# Antibody mutations at the surface of an AsnC/Lrp ligand binding domain

The target is a transcription regulator AsnC/Lrp ligand binding domain-containing protein from the Terrabacteria group.

Target sequence: MRATSRGPDSSPPNSLAMAEAAYLLIALDRSTPMAVAREVRKVPGVVDAHVTMGDFDVIALVEHVETKGFPTVAAAVQRIEGVSKVVTCVVVNP

Starting antibody Fv, numbered sequentially along each chain: VH: EVQLVESGGDLVKPGGSLKLSCAASGFTISNYWMSWVRQTPDKRLEWVATILRGGGDTYYPDTVKGRFTISRDNAKNTLYLQMSSLKSEDTAMYYCTRADNSPESSGLAFDYWGQGTSVTVSS VL: NIMMTQSPSSLAVSAGEKVTMNCKSSQSIPPDDILFNGLAWYQQKPGQSPKLLIYWISNRASGVPDRFTGSGSGTDFTLTISSVQTEDLAVYYCHQYDRDLDNTFGGGTKLEIK

A model of the two together, with the target as the first chain:
């Protein structure tokens, strides 16, 4: 596709798309949540990660990642020892 | 425009302490991985500290671990390196660096470097 | 810990010539772990700070001319300048980082223009 933006550059729509965010909901099967949270914070794209109580043991915020990049971040988190499940929740409110 | 400006380099005696500063402009330092890299007189580059974004986890090579502390002040948009128990082998130009740790960008490569501040440890 | 060896330590060429310099690592870069295990090249001109040239082995940083090409795999990496210009006089450093956040630089290759 060769489509380009015409007229005045519409920075807000492009800026919003380039500044997409997601939450990763992370379940563990056998590791300590604190150690896993530290490893999650080393993953490129992750802003921060916290141990939580509930159905998930760690929740991470991912920012400044285009929508196509979220599977890459989630896959890197999934490869951390002790992680059993990663659910990606993409933020949709501009 | 992204700029990094280091300051605080000085001549100090072995065993002394020194605190370096790096004033950042054009971006918010807490959104990036920030590092210190030094260049010794023989022109070799050596990484000395990294602070992650968000919660601010820190990492150091064994050569400086326990002697150097990287920190930041987000309100001042400023990165610091507290150095203690200085040795002659710590003599170097100290650079402040940034990494954009996004999977779509330059990854963990250091995409911006300051001009450096000179530290000399000598009797 | 990653050990990096750069070669040659220095070379001198005439403007317009092709140059190749090499970086060898003690630790392989796995093809499927690129987010953590990457290799970069920096250019440091006399009296200046290093400047990012290449990231992730072969990607040019913004504003870097296309005469600069990074390549390689495993433990062996190459920076090539297809037609050297006088402004390319510099020391070139390779840099590898890994999942443990270890960062290692090669010893540098000094490029001089005859």
């Amino acid at each position: 596709m060769r489509a380009t933006s015409r007229g005045p550059d519409s920075s807000p729509p492009n800026s919003l798309a380039m500044a997409e965010a997601a939450y990763l909901l992370i379940a563990l099967d056998r590791s300590t949540p604190m150690a896993v949270a530290r490893e999650v914070r080393k993953v490129p794209g992750v802003v921060d990660a916290h141990v939580t109580m509930g159905d998930f043991d760690v929740i991470a915020l991912v920012e400044h990642v285009e929508t196509k990049g979220f599977p890459t971040v989630a896959a890197a988190v999934q490869r951390i020892e002790g992680v059993s499940k990663v659910v990606t929740c993409v933020v949709v409110n501009p | 425009e992204v700029q990094l400006v280091e300051s605080g380099g000085d001549l100090v005696k072995p065993g002394g302490s020194l605190k370096l500063s790096c004033a950042a402009s054009g971006f918010t330092i807490s959104n990036y991985w920030m590092s210190w890299v030094r260049q010794t007189p023989d022109k070799r580059l050596e990484w000395v500290a990294t602070i992650l974004r968000g919660g601010g986890d820190t990492y150091y090579p064994d050569t400086v671990k326990g002697r150097f502390t990287i920190s930041r002040d987000n309100a001042k948009n400023t990165l610091y390196l507290q150095m203690s128990s200085l040795k002659s082998e710590d003599t170097a130009m100290y650079y402040c660096t940034r990494a954009d740790n996004s999977p779509e960008s330059s990854g963990l490569a250091f995409d911006y470097w300051g001009q450096g501040t000179s530290v000399t440890v000598s009797s | 810990n990653i050990m990096m060896t750069q070669s040659p330590s220095s070379l001198a060429v005439s403007a317009g010539e092709k140059v190749t310099m090499n970086c060898k690592s003690s630790q392989s870069i796995p093809p499927d772990d690129i987010l953590f295990n990457g290799l970069a090249w920096y250019q440091q001109k006399p009296g200046q700070s290093p400047k990012l040239l290449i990231y992730w082995i072969s990607n040019r940083a913004s504003g870097v001319p296309d005469r600069f090409t990074g390549s390689g795999s495993g433990t062996d990496f190459t920076l090539t300048i297809s037609s050297v210009q006088t402004e390319d006089l510099a020391v070139y450093y390779c840099h590898q980082y890994d999942r443990d956040l270890d960062n290692t630089f090669g010893g540098g290759t000094k490029l001089e223009i005859k």

All structures here are computed models of target and binder, and the binding outcomes are predictions rather than measurements.

## Loops of the heavy and light chains

The first variant carries H:A99S in CDR-H3, where H:Ala99 has no steady contact with the target (H: and L: mark the binder's heavy and light chains, and unprefixed residues are the target's). This mutation tends to improve predicted binding, and it enters the baseline, the best design so far. The serine makes no steady contact either, so the contacts do not explain the gain.

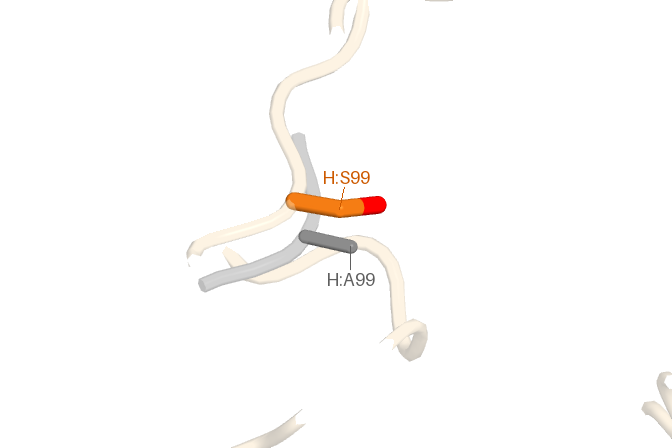
H:A99S, with the old side chain gray and the new one orange; target residues, blue in these close-ups, are too distant to appear here. Dashes in these pictures mark polar contacts in a single prediction; the text goes by what most predictions agree on, which may be fewer bonds.

In CDR-H2, H:G55Q replaces a glycine whose backbone hydrogen bonds to Asp48. The modelled interface is far better than that of the baseline, and the mutation is carried forward. H:Gln55 keeps the backbone bond, rests against Arg41 and Asp48, and adds hydrogen bonds to Asp48 and the backbone of Ala49. An amide can both donate and accept hydrogen bonds, which probably suits this polar stretch of target strand.

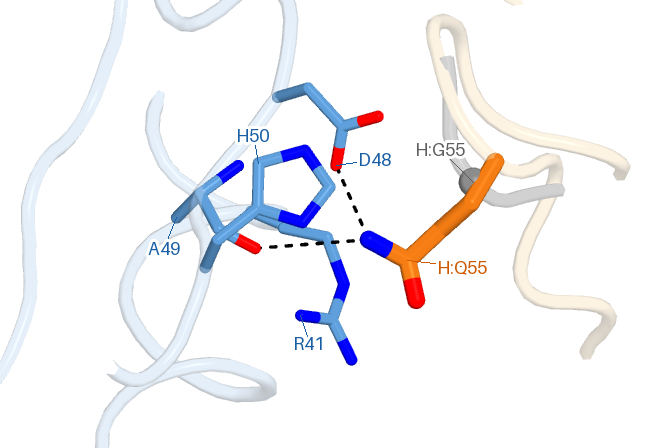
H:G55Q with Arg41, Asp48, Ala49 and His50.

H:S105G removes a CDR-H3 side chain that has no lasting contact with the target. The variant should bind about as well as the baseline, which stays unchanged. The glycine also lacks steady contacts. Elsewhere, H:Pro103 gains packing on Pro44 and Gly45 while other contacts lapse, including that of L:Leu35 with Thr72, and these changes may cancel.

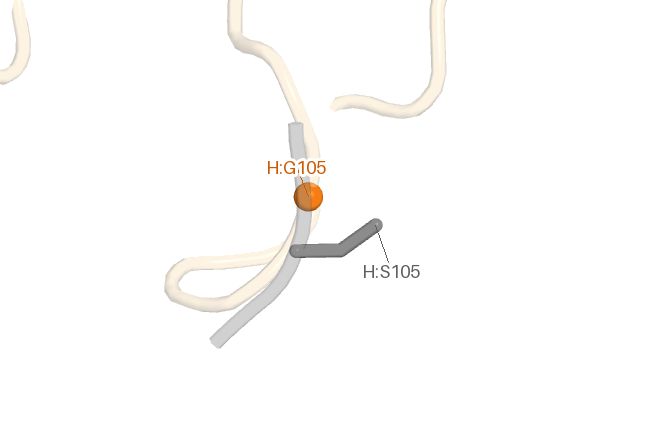
H:S105G, with no target residue near enough to be drawn.

H:P103I alters the CDR-H3 proline that lies against Val65. Introduced into the baseline, it produces essentially no net change in predicted binding and is not retained. The isoleucine reaches Pro44, His64, Gly69 and Thr72, but H:Glu104 loses its hydrogen bond to the Gly69 backbone and L:Phe36 leaves Pro44. The wider reach seems to be offset by losses nearby.

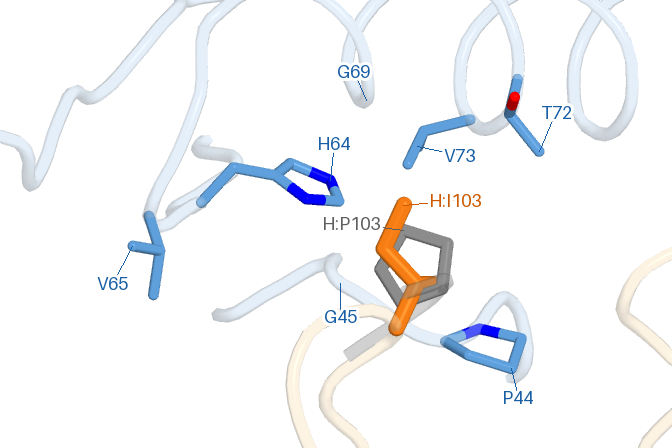
H:P103I among Pro44, Gly45, His64, Val65, Gly69, Thr72 and Val73.

In CDR-L3, L:L101E puts an acid in place of a leucine that leans on Lys42. The mutation seems unfavorable to binding in the model, and the leucine stays. The glutamate does form a salt bridge with Lys42, while L:Phe36 loses its contact with Pro44. Lysine has a long hydrocarbon stem beneath its charge, and covering that stem may be worth more than an ion pair that must compete with water.

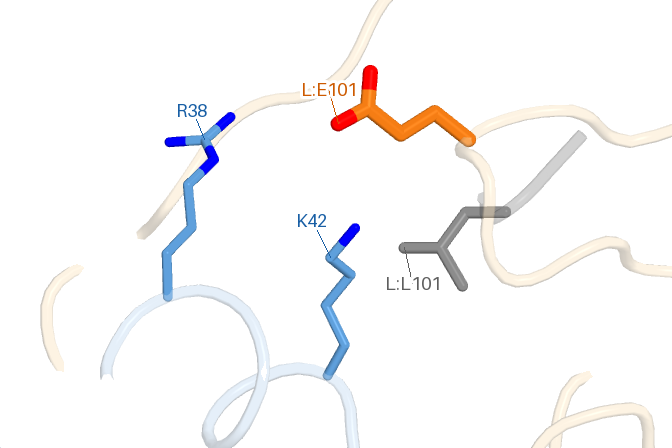
L:L101E with Arg38 and Lys42.

H:P103F returns to the proline beside Val65, this time with an aromatic ring. Predicted affinity holds roughly steady, and the baseline keeps its proline. The phenylalanine lies against Gly69, Thr72 and Val73, and the bond from H:Glu104 to Gly69 again disappears. With isoleucine and phenylalanine both tolerated, this position appears to have room for larger nonpolar side chains without rewarding them.

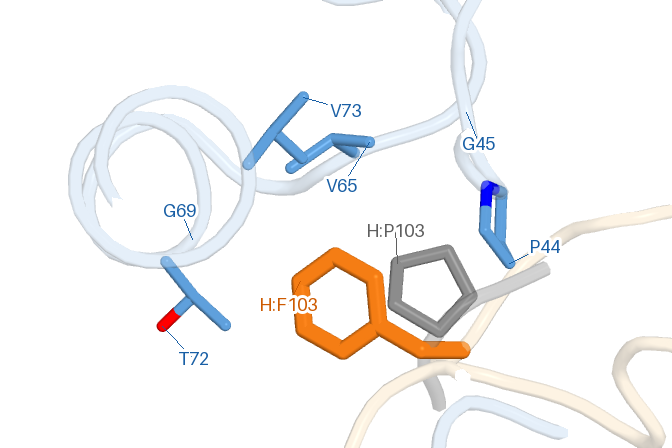
H:P103F among Pro44, Gly45, Val65, Gly69, Thr72 and Val73.

## CDR-H1 and CDR-H2 beside Arg41 and Lys42

Consider H:W33Y, which changes the CDR-H1 tryptophan stacked against Lys42. Predicted binding worsens sharply, and the variant is set aside. The tyrosine hydrogen bonds to the backbone of Arg41 but no longer packs against Lys42, and contacts from H:Arg53 to Val47 and from H:Asp57 to Arg41 are also lost. The broad indole ring probably covers the lysine in a way that a smaller ring and a new hydrogen bond cannot replace.

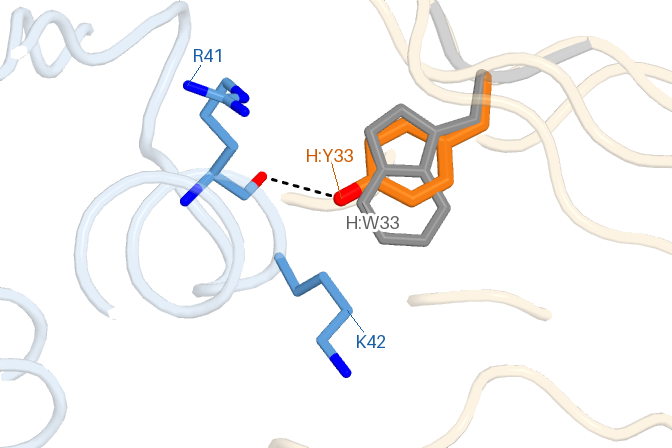
H:W33Y with Arg41 and Lys42, the old binder laid onto the new pose.

H:G54Y adds a large side chain to a CDR-H2 glycine that shares a backbone-to-backbone hydrogen bond with Val47. The resulting interface is likely worse than that of the baseline, so the glycine remains. The tyrosine rests on Val47 and Asp48, but the original bond is gone, as is the backbone bond from H:Gln55 to Asp48. Although new hydrogen bonds appear elsewhere, glycine may be what allows this loop to lie closely along the target strand.

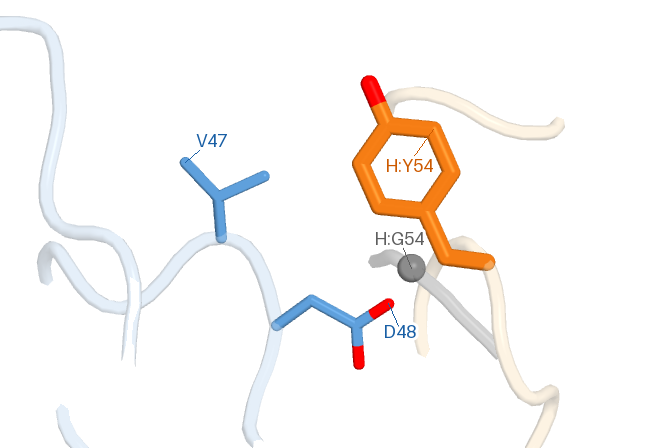
H:G54Y with Val47 and Asp48.

Further along CDR-H2, H:D57V replaces an aspartate that both packs against Arg41 and forms a salt bridge with it. The variant is expected to bind far less tightly than the baseline and is dropped. Modelling finds no reliable arrangement of the complex, so no new contacts can be described. Valine is similar in size but uncharged, which suggests that the pairing with Arg41 matters.

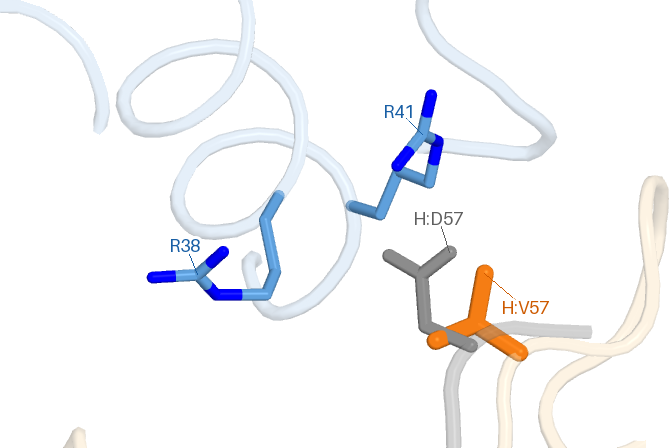
H:D57V with Arg38 and Arg41.

H:L52Y enlarges the CDR-H2 leucine that sits against Lys42. Introduced into the baseline, it produces a large loss in predicted binding and is not kept. The model cannot place this variant on the target with confidence. Lys42 already has several binder side chains around it, so a long, rigid ring may not fit, though this remains an inference.

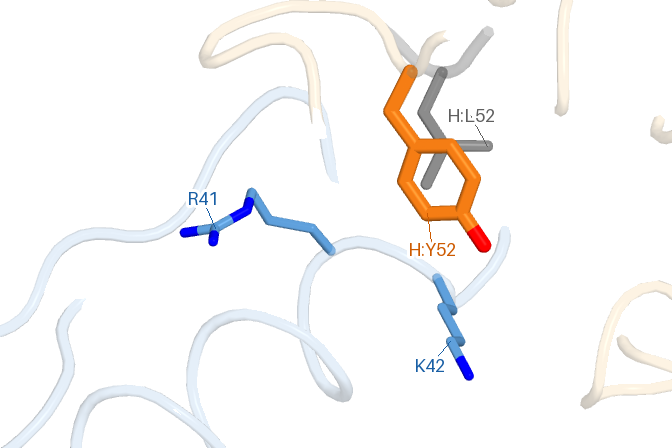
H:L52Y with Arg41 and Lys42.

## The tip of CDR-H3

H:E104M exchanges a glutamate that touches Glu66 and hydrogen bonds to the backbone of Gly69. The mutation seems inconsequential for predicted binding, and the baseline stands. Methionine simply rests against Gly69, and L:Phe36 loses its contact with Pro44. The glutamate's charge and hydrogen bond thus appear to contribute little on balance.

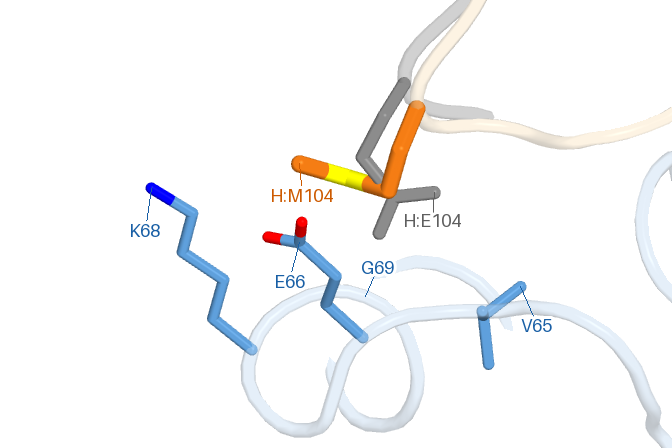
H:E104M with Val65, Glu66, Lys68 and Gly69.

H:E104G removes the same side chain altogether, along with its reach to Glu66 and Gly69. Predicted affinity rises, and this variant becomes the baseline. The glycine only grazes His64 and Val65, but the binder shifts on the target, and H:Pro103 trades Val65 for Pro44, Gly45 and His64. Since methionine also removes the charge and brings no gain, the likelier cause is glycine's small size or flexibility, which may let the loop settle differently.

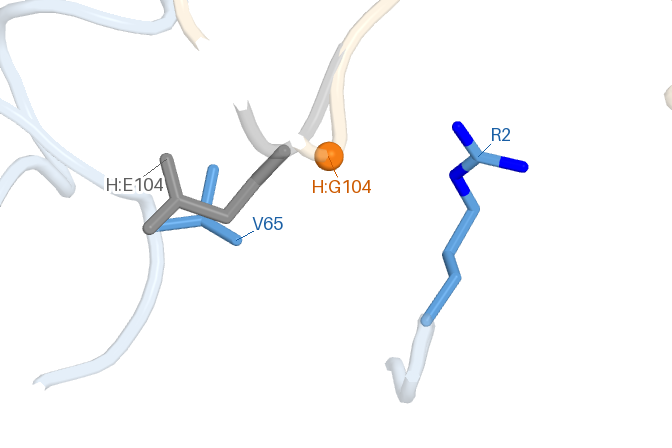
H:E104G with Arg2 and Val65, the old binder laid onto the new pose.

Consider H:S105G again, now next to H:Gly104, with the serine still lacking any steady target contact. In this setting it tends to worsen predicted binding, and the serine is kept. The glycine makes no lasting contact, but the pose moves: H:Leu108 leaves Pro44, and hydrogen bonds from H:Asn101 to the Val46 backbone and from L:Arg99 to the Ala76 backbone are lost, despite some new contacts at Arg38 and Pro44. Two consecutive glycines may leave the loop too loose, which would explain why the same mutation is neutral beside glutamate.

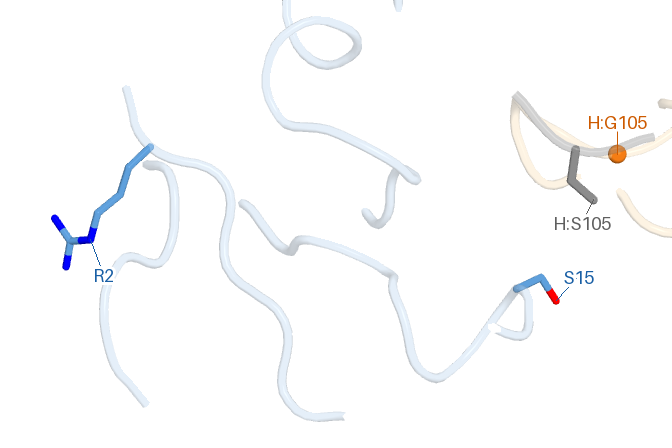
H:S105G with Arg2 and Ser15.

## Charged side chains on the target's helices

In CDR-L1, L:D33I replaces an aspartate that, in the current baseline, lies against Arg79 and forms a salt bridge with it. The modelled interface is far worse than that of the baseline, and the aspartate stays. Isoleucine finds no steady partner, and the binder shifts, losing contacts with Pro44, Val46 and Val73. The ion pair probably helps to hold the light chain against this helix.

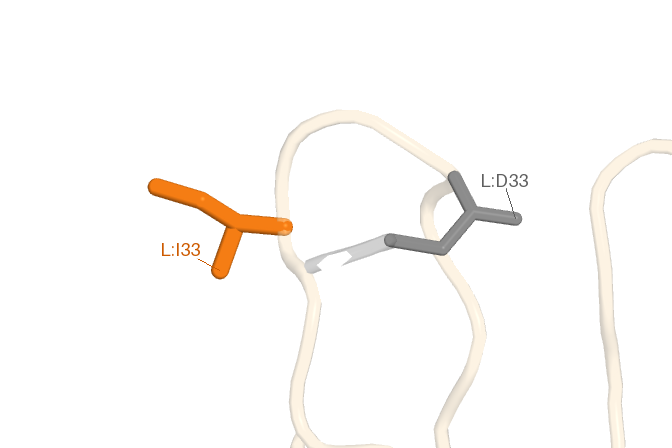
L:D33I, with the old binder laid onto the new pose and no target residue near enough to be drawn.

H:Y59E substitutes an acid for the CDR-H2 tyrosine that packs against Lys42. The variant should bind less tightly than the baseline and is not adopted. The glutamate forms salt bridges with Arg38 and Lys42, yet the pose shifts, separating L:Asp32 from its salt bridge with Arg79 and H:Leu108 from Pro44. As with L:L101E, charge appears to be a poor exchange for nonpolar cover of Lys42.

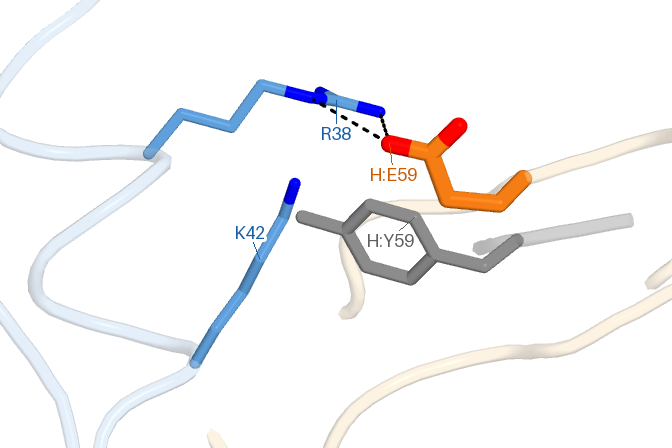
H:Y59E with Arg38 and Lys42.

H:D57W places tryptophan where the CDR-H2 aspartate touches and pairs with Arg41. Introduced into the baseline, it produces a large predicted loss in binding and is discarded. No dependable model of the complex emerges. Tryptophan can stack on arginine in other settings, but here both a large and a small nonpolar replacement fare badly, pointing to the lost carboxylate as the likely common cause.

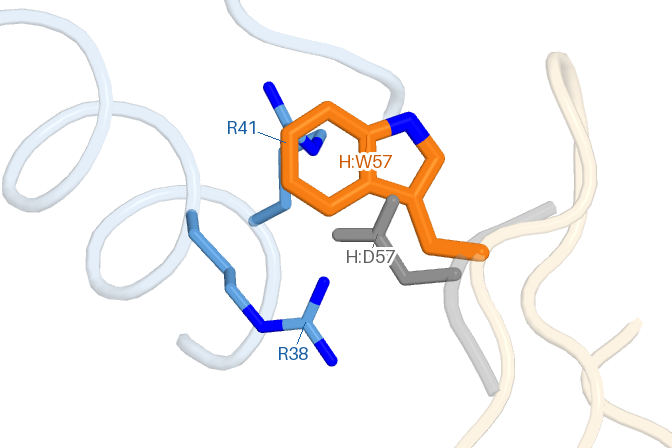
H:D57W with Arg38 and Arg41, the variant laid onto the earlier design's pose.

## The interface as a whole

The best design combines H:A99S, H:G55Q and H:E104G. It is predicted to bind far better than the starting antibody, and its interface is modelled with confidence.

Final sequence: VH: EVQLVESGGDLVKPGGSLKLSCAASGFTISNYWMSWVRQTPDKRLEWVATILRGQGDTYYPDTVKGRFTISRDNAKNTLYLQMSSLKSEDTAMYYCTRSDNSPGSSGLAFDYWGQGTSVTVSS VL: NIMMTQSPSSLAVSAGEKVTMNCKSSQSIPPDDILFNGLAWYQQKPGQSPKLLIYWISNRASGVPDRFTGSGSGTDFTLTISSVQTEDLAVYYCHQYDRDLDNTFGGGTKLEIK

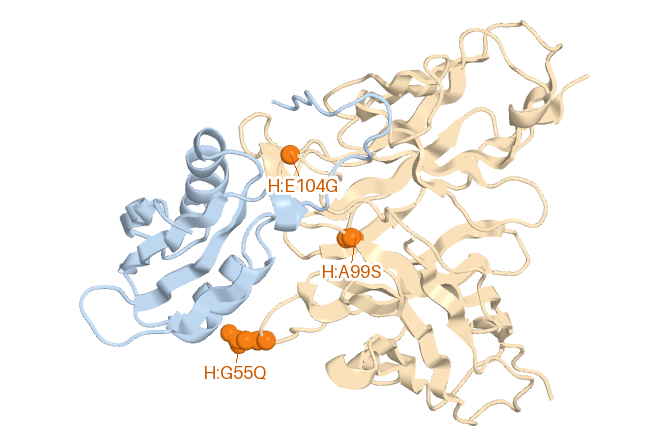
The whole final complex, with the target pale blue, the binder pale orange and the side chains that differ from the start as orange spheres.

The predictions favor aromatic and aliphatic cover for Lys42, supplied by H:Trp33, H:Leu52, H:Tyr59 and L:Leu101. L:Asp100 already offers this lysine a salt bridge in the final model. The arginines appear to want acidic partners, with H:Asp57 at Arg41 and L:Asp33 at Arg79, the latter joined by L:Asp32.

Along the strand from Val47 to His50, the models favor glycine at H:54 and glutamine at H:55, whose final hydrogen bonds reach Asp48, Ala49 and His50. The loop around Pro44 meets nonpolar side chains from H:Pro103, H:Leu108, L:Leu35 and L:Phe36, although only the first is varied here. In CDR-H3, the preferred combination is serine at H:99, glycine at H:104 and serine at H:105, and extra bulk at H:103 brings no predicted benefit where it is tried.

The predictions argue against nonpolar replacements for H:Asp57 or L:Asp33, acids in place of the side chains covering Lys42, tyrosine at H:33, H:52 or H:54, and a second glycine after H:Gly104. On this target, a new contact does not seem to repay the loss of the packing and hydrogen bonds that already seat the binder.